# Antibody Fv variants against a DUF433 domain-containing protein

Target, a DUF433 domain-containing protein (residues named without a prefix): MPTLTDISTLIVSTPGTCGGRPRIANTRITVQYIVNEIKSGITPEEIIEDKPFLTIAGIYTALAYYYANKESLDIQFARYQEECQRLEAEYKTNY

Starting Fv (heavy chain H: and light chain L:, each numbered sequentially): VH: QITLKESGPTLVKPTQTLTLTCTFSGFSLTTFGIVISWIRQPPGKALEWLASIGWRGKEFYNPSLKSRLTVTKDTSKNQVVLTMTNMDPVDTATYYCARADGPPFDYWGQGTLVTVSS VL: DIQMTQSPSSLSTSVGDRVTITCRASQDIIIHIAWYQQKPGKAPKLLIYDASTLQSGVASRFSGSGSGTDFTFTISSLQPEDVATYFCQQYEDWPWTFGQGTKLEIK

In silico complex, binder last:
Amino acid sequence: MPTLTDISTLIVSTPGTCGGRPRIANTRITVQYIVNEIKSGITPEEIIEDKPFLTIAGIYTALAYYYANKESLDIQFARYQEECQRLEAEYKTNY
Amino acid sequence: QITLKESGPTLVKPTQTLTLTCTFSGFSLTTFGIVISWIRQPPGKALEWLASIGWRGKEFYNPSLKSRLTVTKDTSKNQVVLTMTNMDPVDTATYYCARADGPPFDYWGQGTLVTVSS
Amino acid sequence: DIQMTQSPSSLSTSVGDRVTITCRASQDIIIHIAWYQQKPGKAPKLLIYDASTLQSGVASRFSGSGSGTDFTFTISSLQPEDVATYFCQQYEDWPWTFGQGTKLEIK
Repeated sequence: MPTLTDISTLIVSTPGTCGGRPRIANTRITVQYIVNEIKSGITPEEIIEDKPFLTIAGIYTALAYYYANKESLDIQFARYQEECQRLEAEYKTNY
Repeated sequence: QITLKESGPTLVKPTQTLTLTCTFSGFSLTTFGIVISWIRQPPGKALEWLASIGWRGKEFYNPSLKSRLTVTKDTSKNQVVLTMTNMDPVDTATYYCARADGPPFDYWGQGTLVTVSS
Repeated sequence: DIQMTQSPSSLSTSVGDRVTITCRASQDIIIHIAWYQQKPGKAPKLLIYDASTLQSGVASRFSGSGSGTDFTFTISSLQPEDVATYFCQQYEDWPWTFGQGTKLEIK
């Protein structure tokens, strides 16, 4: 008999993993990654073909999670992007 | 009900091109999540993944062999074809096709031994 | 490429014994590992996927555990029909790679 999945368990945040950003459980794939792919026109099916350990349920849960928390996550993603750009610039300047 | 079967030559000469066909039944390659892969096993050695083709037609190749491999599909015939160029005696192996519905290979063909010798 | 290192390379034990085989991944593969059984002259058979999930139709004496880089496959009570080579496979990243196998024999 199949069991029902509690979809709230499909998104997790772990200090020290992916910068503490929300991600699909049992993967390194962040909600931000999924959102960016979808906004660029990549379909869920295309994402899964490239990363077969993902499920359609995980992808749609990531999207639902984003839109339910959009204002907060847009700020978080912008801060993360700025930090990555700052660290990249420091690396190029020092090496 | 789900079956896969490899067919093609069992003896090829060095430098020749190997063409193997995987014919399957009980599912369609266009079904969401299905990936067909070619995996080989030299006698007494570990399995080596060669190539895959997904339900949307995306092709994946082992980087160490990519210049020699081509995988194609014919969904109307339920077939996937592997072509491997410039065969060498070290390529002697049993060649399997296998299905993944998700990441693991849940159904395998019986395999076909391909011997490469003069 | 993610290398899968399996140990031991061979193992000989008695019927009823607990069997433990390990795989170590060269990079974090989370839980994306499968375990296969291959009997001589036959195609591999999937036993375990996602580190610990038992494939449908597989006997409950087979189990798997681990996450990250260290994984364990266990047969709780070895049966005569379990004589085979066992190997792991990662599917976290392309190319998908296999362990070199553990040949299991009965004394």

All structures and binding effects described here were computed, and none was measured experimentally.

## Step 1: H:F32Y + H:R56S

H:Phe32 in CDR-H1 packed against the target's helical residues Glu45, Ile48 and Ile56, while H:Arg56 in CDR-H2 formed a salt bridge with Glu46. The predicted effect of replacing them was neutral, and the starting design remained the template for further mutations. Tyrosine reached only Glu45, and serine hydrogen-bonded to Glu49. New contacts around Glu49 may have offset the lost packing and charge.

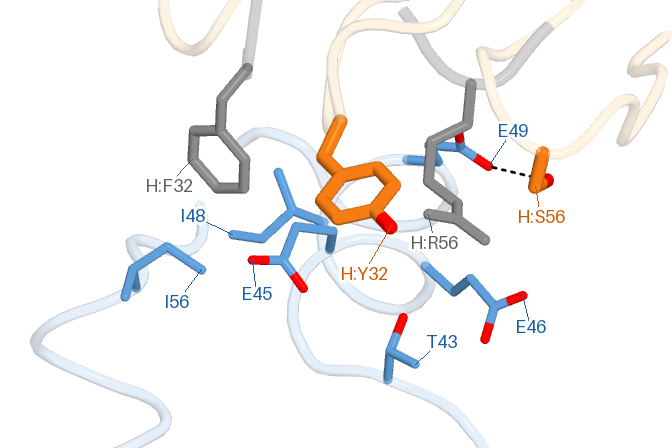
H:R56S and H:F32Y near Glu45, Glu49 and Ile56, with old side chains gray, new ones orange and target residues blue. These views use one predicted model apiece and draw its polar contacts as dashes; a bond that most other predictions lack is treated as absent in the text.

## Step 2: H:F32Y + H:G57V

The same change at H:Phe32 was paired with valine at H:Gly57, which grazed Glu49. Together they were predicted to weaken binding greatly, and no reliable complex emerged. Since tyrosine had been tolerated in step 1, branched valine may have disturbed a backbone shape that needed glycine.

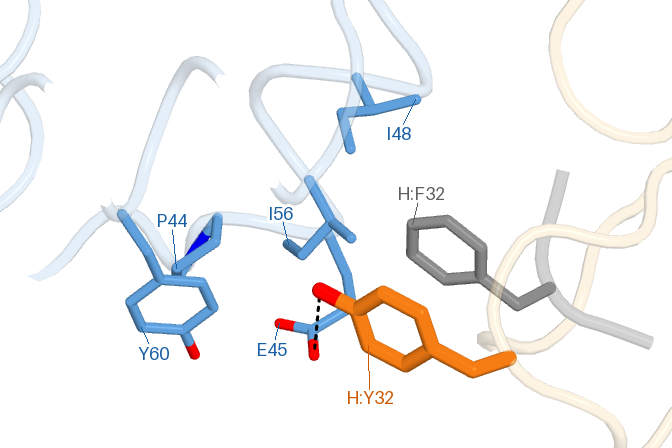
H:F32Y beside Glu45, Ile48 and Ile56.

## Step 3: H:R56H + H:P103Y

H:Arg56 paired with Glu46, and H:Pro103 in CDR-H3 lightly brushed Pro52 and Phe53. These mutations were expected to hurt badly. The pose was too uncertain to interpret, although a bulky tyrosine may not have fitted against the target loop.

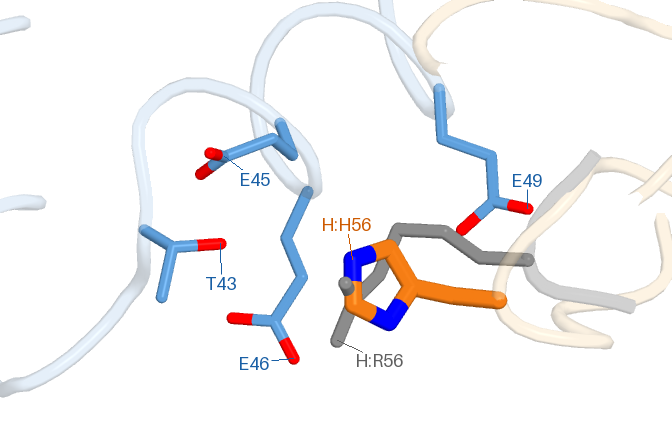
H:R56H near Glu45, Glu46 and Glu49.

## Step 4: H:F60K + H:P103A

H:Phe60 in CDR-H2 rested on acidic Glu49 and Asp50, with H:Pro103 at the edge of Pro52. The predicted effect was positive, and this variant became the template. Lysine formed a salt bridge with Asp50, which H:Lys58 gave up, and alanine settled against Pro52. Better charge matching, the fit of a small side chain, or both could have contributed.

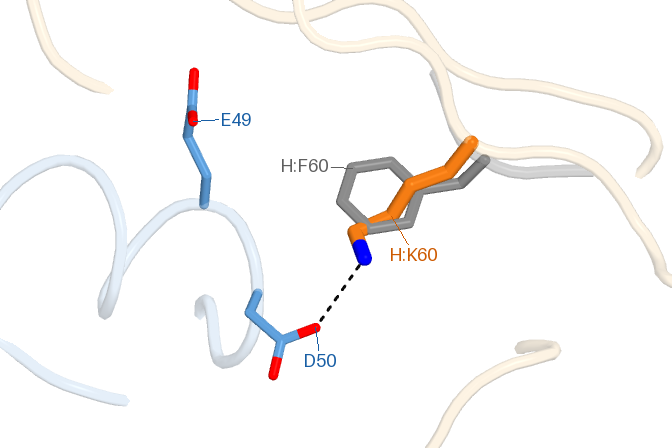
H:F60K beside Glu49 and Asp50.

## Step 5: L:I31Y + L:Y91M

L:Ile31 in CDR-L1 lay against Asn26, and L:Tyr91 in CDR-L3 just reached Phe53. Changing both had a strongly negative predicted effect and left no dependable pose. Crowding near Asn26 or loss of the ring beside Phe53 were possible causes.

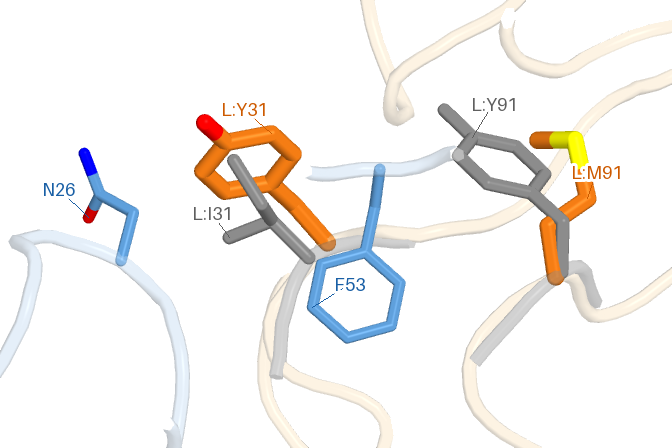
L:I31Y and L:Y91M with Asn26 and Phe53.

## Step 6: H:G102M + L:W94N

H:Gly102 in CDR-H3 skimmed Pro52, while L:Trp94 in CDR-L3 covered that proline and hydrogen-bonded to the Asp50 backbone. The pair was predicted to weaken binding. Methionine added only marginal contact, asparagine made no stable contact, and H:Lys60 lost its salt bridge. Removing the broad indole surface from Pro52 was a likely cost.

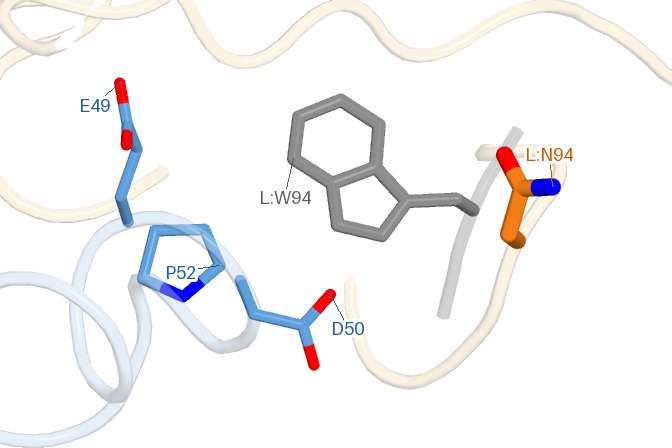
L:W94N near Glu49, Asp50 and Pro52.

## Step 7: H:K58N + L:E92R

H:Lys58 in CDR-H2 touched Glu49, and L:Glu92 in CDR-L3 paired with Arg28 and leaned on Phe53. The mutations were expected to hurt severely, and the Fv could not be placed reliably. The new arginine may have been repelled by Arg28, while asparagine removed a positive charge near the acidic helix.

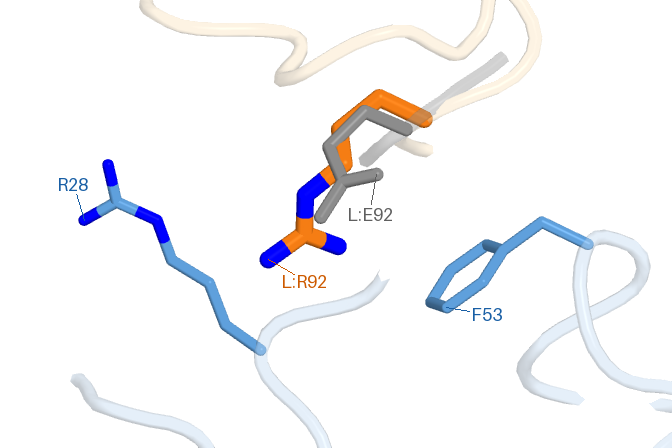
L:E92R beside Arg28 and Phe53.

## Step 8: H:R56L + H:K58Y

H:Arg56 and H:Lys58 both contacted Glu49 in the template, the arginine through a salt bridge. Predicted binding was essentially unchanged, so the template stayed. Leucine lay along Glu45, Glu46 and Glu49, and tyrosine hydrogen-bonded to Glu46. Packing and hydrogen bonds could apparently stand in for charge here.

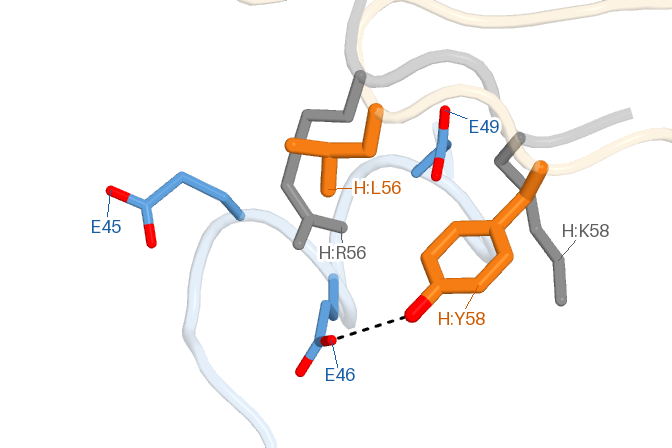
H:R56L and H:K58Y with Glu45, Glu46 and Glu49.

## Step 9: H:F32Y + H:R56K + L:W94S

This step altered H:Phe32 on Ile48 and Ile56, H:Arg56 on Glu49, and L:Trp94 on Pro52. Its predicted effect was negative. Tyrosine lost Ile48, lysine touched only Glu45, and serine had no lasting contact. Because similar heavy-chain changes had been tolerated, the missing tryptophan was the likeliest cause.

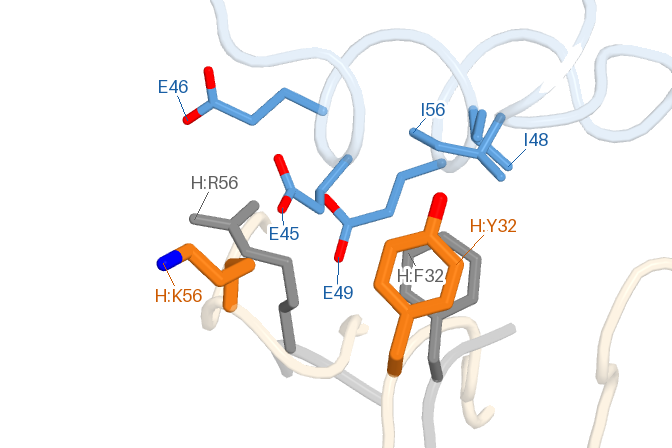
H:F32Y and H:R56K near Glu45, Ile48, Glu49 and Ile56.

## Step 10: H:K58E + L:D28W

H:Lys58 sat against Glu49, and L:Asp28 in CDR-L1 made a backbone hydrogen bond with Arg28. Replacing them was predicted to weaken binding sharply. Tryptophan packed against Thr17 and Arg28, but the new glutamate lay close to Glu49 and Asp50. Repulsion between carboxylates, perhaps with the loss of an acid near Arg28, probably outweighed the added packing.

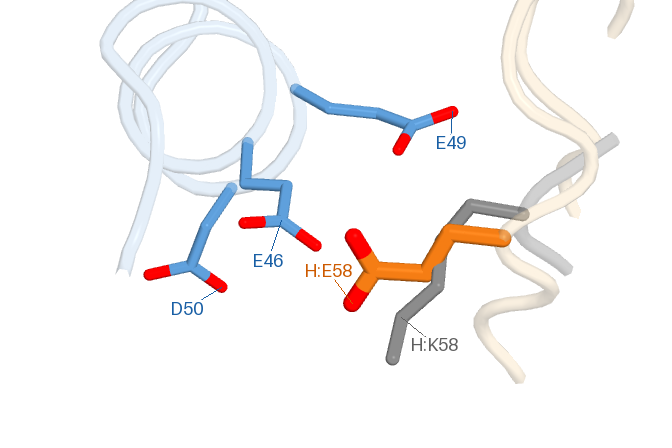
H:K58E near Glu46, Glu49 and Asp50.

## Step 11: H:W55H + L:I30V

H:Trp55 in CDR-H2 spanned Glu45, Ile48 and Glu49, while L:Ile30 in CDR-L1 touched Asn26 and Arg28. The smaller residues were expected to help, and both entered the template. Histidine hydrogen-bonded to Glu45, H:Arg56 moved its salt bridge from Glu49 to Glu45, and valine kept the isoleucine's contacts. The polar bonds to Glu45 may have mattered, though neither mutation was tested alone.

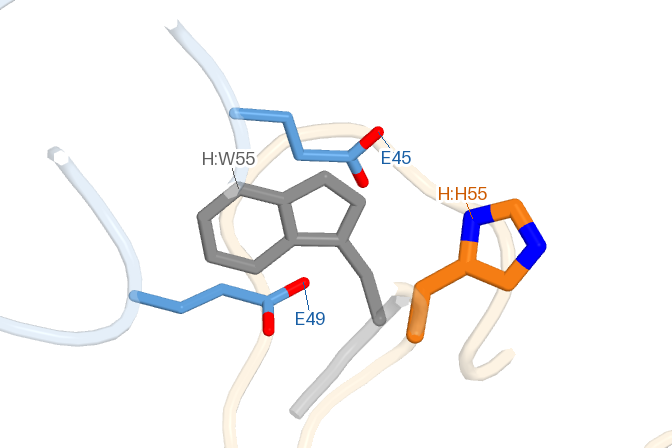
H:W55H near Glu45 and Glu49, with the old binder superimposed on the new pose.

## Step 12: H:F32N + H:R56K

H:Phe32 still covered Glu45, Ile48 and Ile56, and H:Arg56 paired with Glu45. The predicted effect was neutral, leaving the template as it was. Asparagine retained only Glu45, and lysine kept the arginine's packing without its salt bridge. Neither original side chain seemed essential in this background.

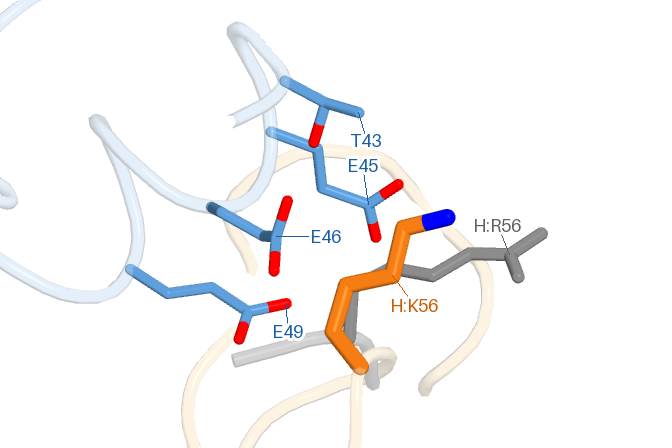
H:R56K beside Glu45, Glu46 and Glu49.

## Step 13: H:T31H + H:F32L + L:E92V

H:Thr31 grazed Glu45 next to the more closely packed H:Phe32, and L:Glu92 now only skirted Arg28 and Phe53. Mutating all three was expected to hurt. Histidine found no steady partner and leucine lost Ile48, although valine packed against Phe53. Losing Ile48 had been tolerated before, so the contacts did not clearly explain the result.

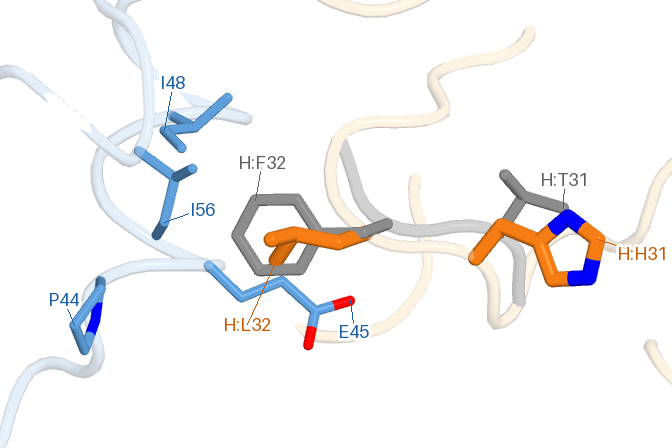
H:F32L and H:T31H near Glu45, Ile48 and Ile56.

## Step 14: L:H32F + L:Y91M

L:His32 in CDR-L1 hydrogen-bonded to the Asn26 backbone and touched Thr27 and Phe53, with L:Tyr91 also against Phe53. The predicted effect was strongly negative, with no trustworthy pose. Phenylalanine could not supply the histidine's hydrogen bond, but L:Y91M had also been part of step 5, so either mutation might have been responsible.

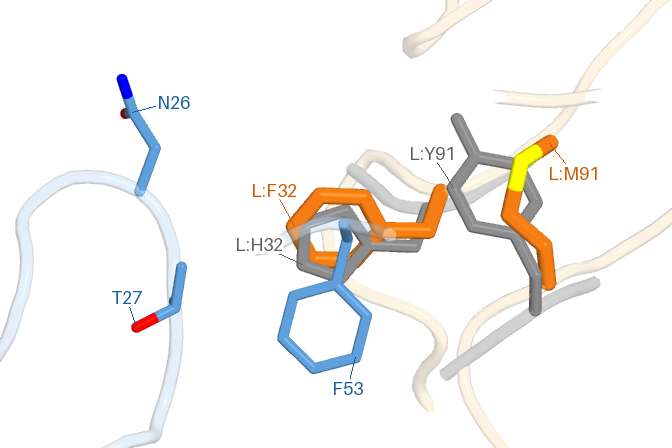
L:H32F and L:Y91M with Asn26, Thr27 and Phe53.

## Step 15: H:G33P + H:H55W + H:K60H

H:Gly33 in CDR-H1 scarcely reached Glu45 and Ile48, H:His55 bonded to Glu45, and H:Lys60 paired with Asp50. The combination was predicted to strengthen binding and became the template. The restored tryptophan covered Glu45, Ile48 and Glu49, and H:Arg56 formed salt bridges with Glu46 and Glu49. Proline and the new histidine made little contact. Proline may have stiffened its loop, but no variant isolated that contribution.

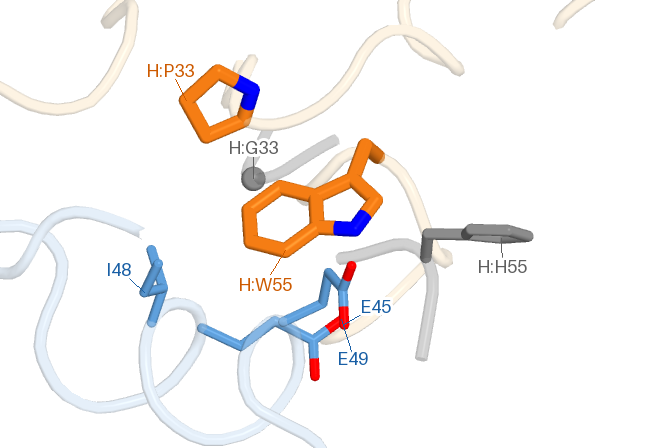
H:H55W and H:G33P near Glu45, Ile48 and Glu49.

## Step 16: H:R56L + L:Y91I + L:E92L

H:Arg56 bridged Glu46 and Glu49, while L:Tyr91 and L:Glu92 lay against Phe53. These aliphatic replacements were expected to hurt. H:Leu56 packed along the helix and L:Leu92 kept Phe53, but L:Ile91 hardly reached it, and CDR-L1 lost Thr27. With H:R56L tolerated in step 8, the light-chain changes seemed the likelier cause.

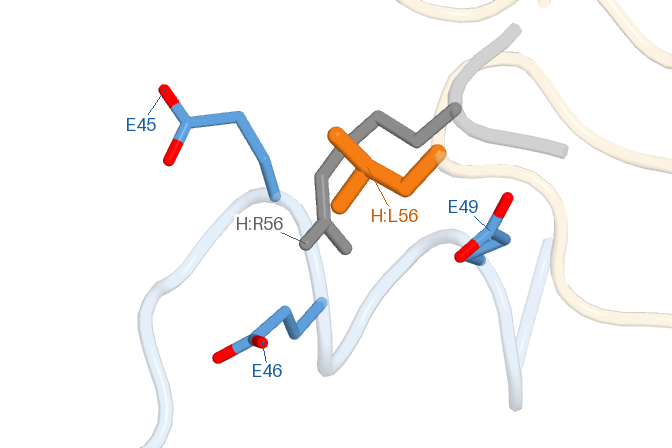
H:R56L beside Glu45, Glu46 and Glu49.

## Step 17: H:F32N + H:R56K + L:H32L

The step 12 mutations at helix-facing H:Phe32 and H:Arg56 were joined by leucine at L:His32, which bonded to Asn26. This set was predicted to weaken binding. Leucine kept only Phe53, asparagine lost steady contact, and lysine formed no salt bridge. The missing Asn26 hydrogen bond was a plausible reason, although the template had changed since step 12.

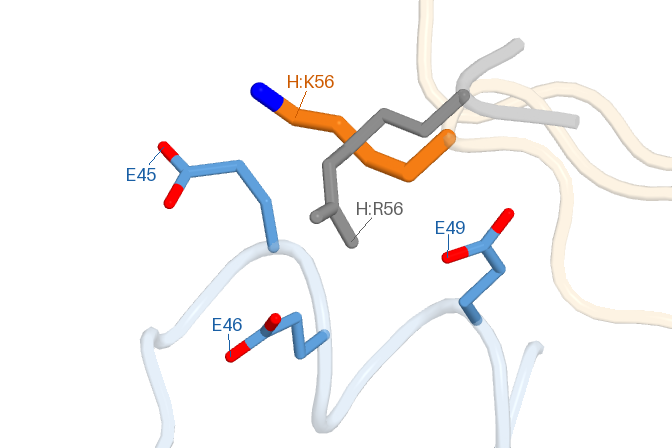
H:R56K with Glu45, Glu46 and Glu49.

## Step 18: H:R56N + H:H60G + L:D28K

H:Arg56 paired with Glu46 and Glu49, H:His60 brushed Glu49 and Asp50, and L:Asp28 formed a salt bridge with Arg28. The predicted effect was severely negative, and the binding mode was unresolved. Losing charge pairs on both chains while placing lysine near Arg28 was a possible explanation, as was a looser CDR-H2.

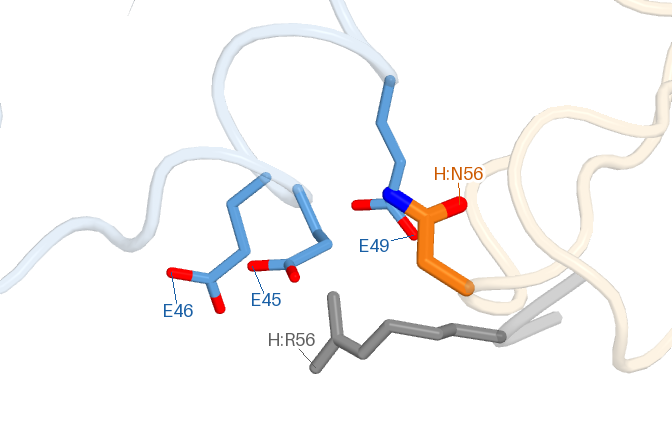
H:R56N near Glu45, Glu46 and Glu49, with the variant superimposed on the earlier pose.

## The design with H:G33P + H:F60H + H:P103A + L:I30V

The step 15 template ranked best overall. It was predicted to bind far better than the starting Fv, with moderate confidence in the modelled interface.

Final sequence: VH: QITLKESGPTLVKPTQTLTLTCTFSGFSLTTFPIVISWIRQPPGKALEWLASIGWRGKEHYNPSLKSRLTVTKDTSKNQVVLTMTNMDPVDTATYYCARADGAPFDYWGQGTLVTVSS VL: DIQMTQSPSSLSTSVGDRVTITCRASQDIVIHIAWYQQKPGKAPKLLIYDASTLQSGVASRFSGSGSGTDFTFTISSLQPEDVATYFCQQYEDWPWTFGQGTKLEIK

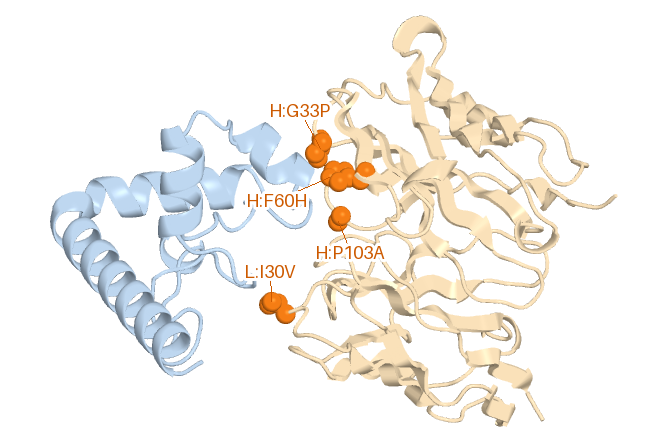
The final complex, with the target pale blue, the binder pale orange and side chains that differ from the start as orange spheres.

## What the predictions favored

On the target's loops, the predictions favored rings: L:Trp94 and the never-mutated L:Trp96 against Pro52, L:Tyr91 against Phe53, and L:His32, which combined packing with a hydrogen bond to the Asn26 backbone. Aliphatic L:Val30 and L:Ile31 suited the surface around Asn26, and small H:Ala103 was accommodated near Pro52.

On the acidic helix, they favored a broad aromatic at H:Trp55, with positive or neutral side chains at H:Arg56 and H:Lys58. H:Phe32 and H:Arg56 made extensive contacts yet accepted some substitutions.

Because mutations always came in groups, the cautions remain inferences. The predictions argued against an acid at H:58, a positive charge at L:28 or L:92 near Arg28, added bulk at H:57 or H:103, and replacing L:His32, L:Tyr91 or L:Trp94.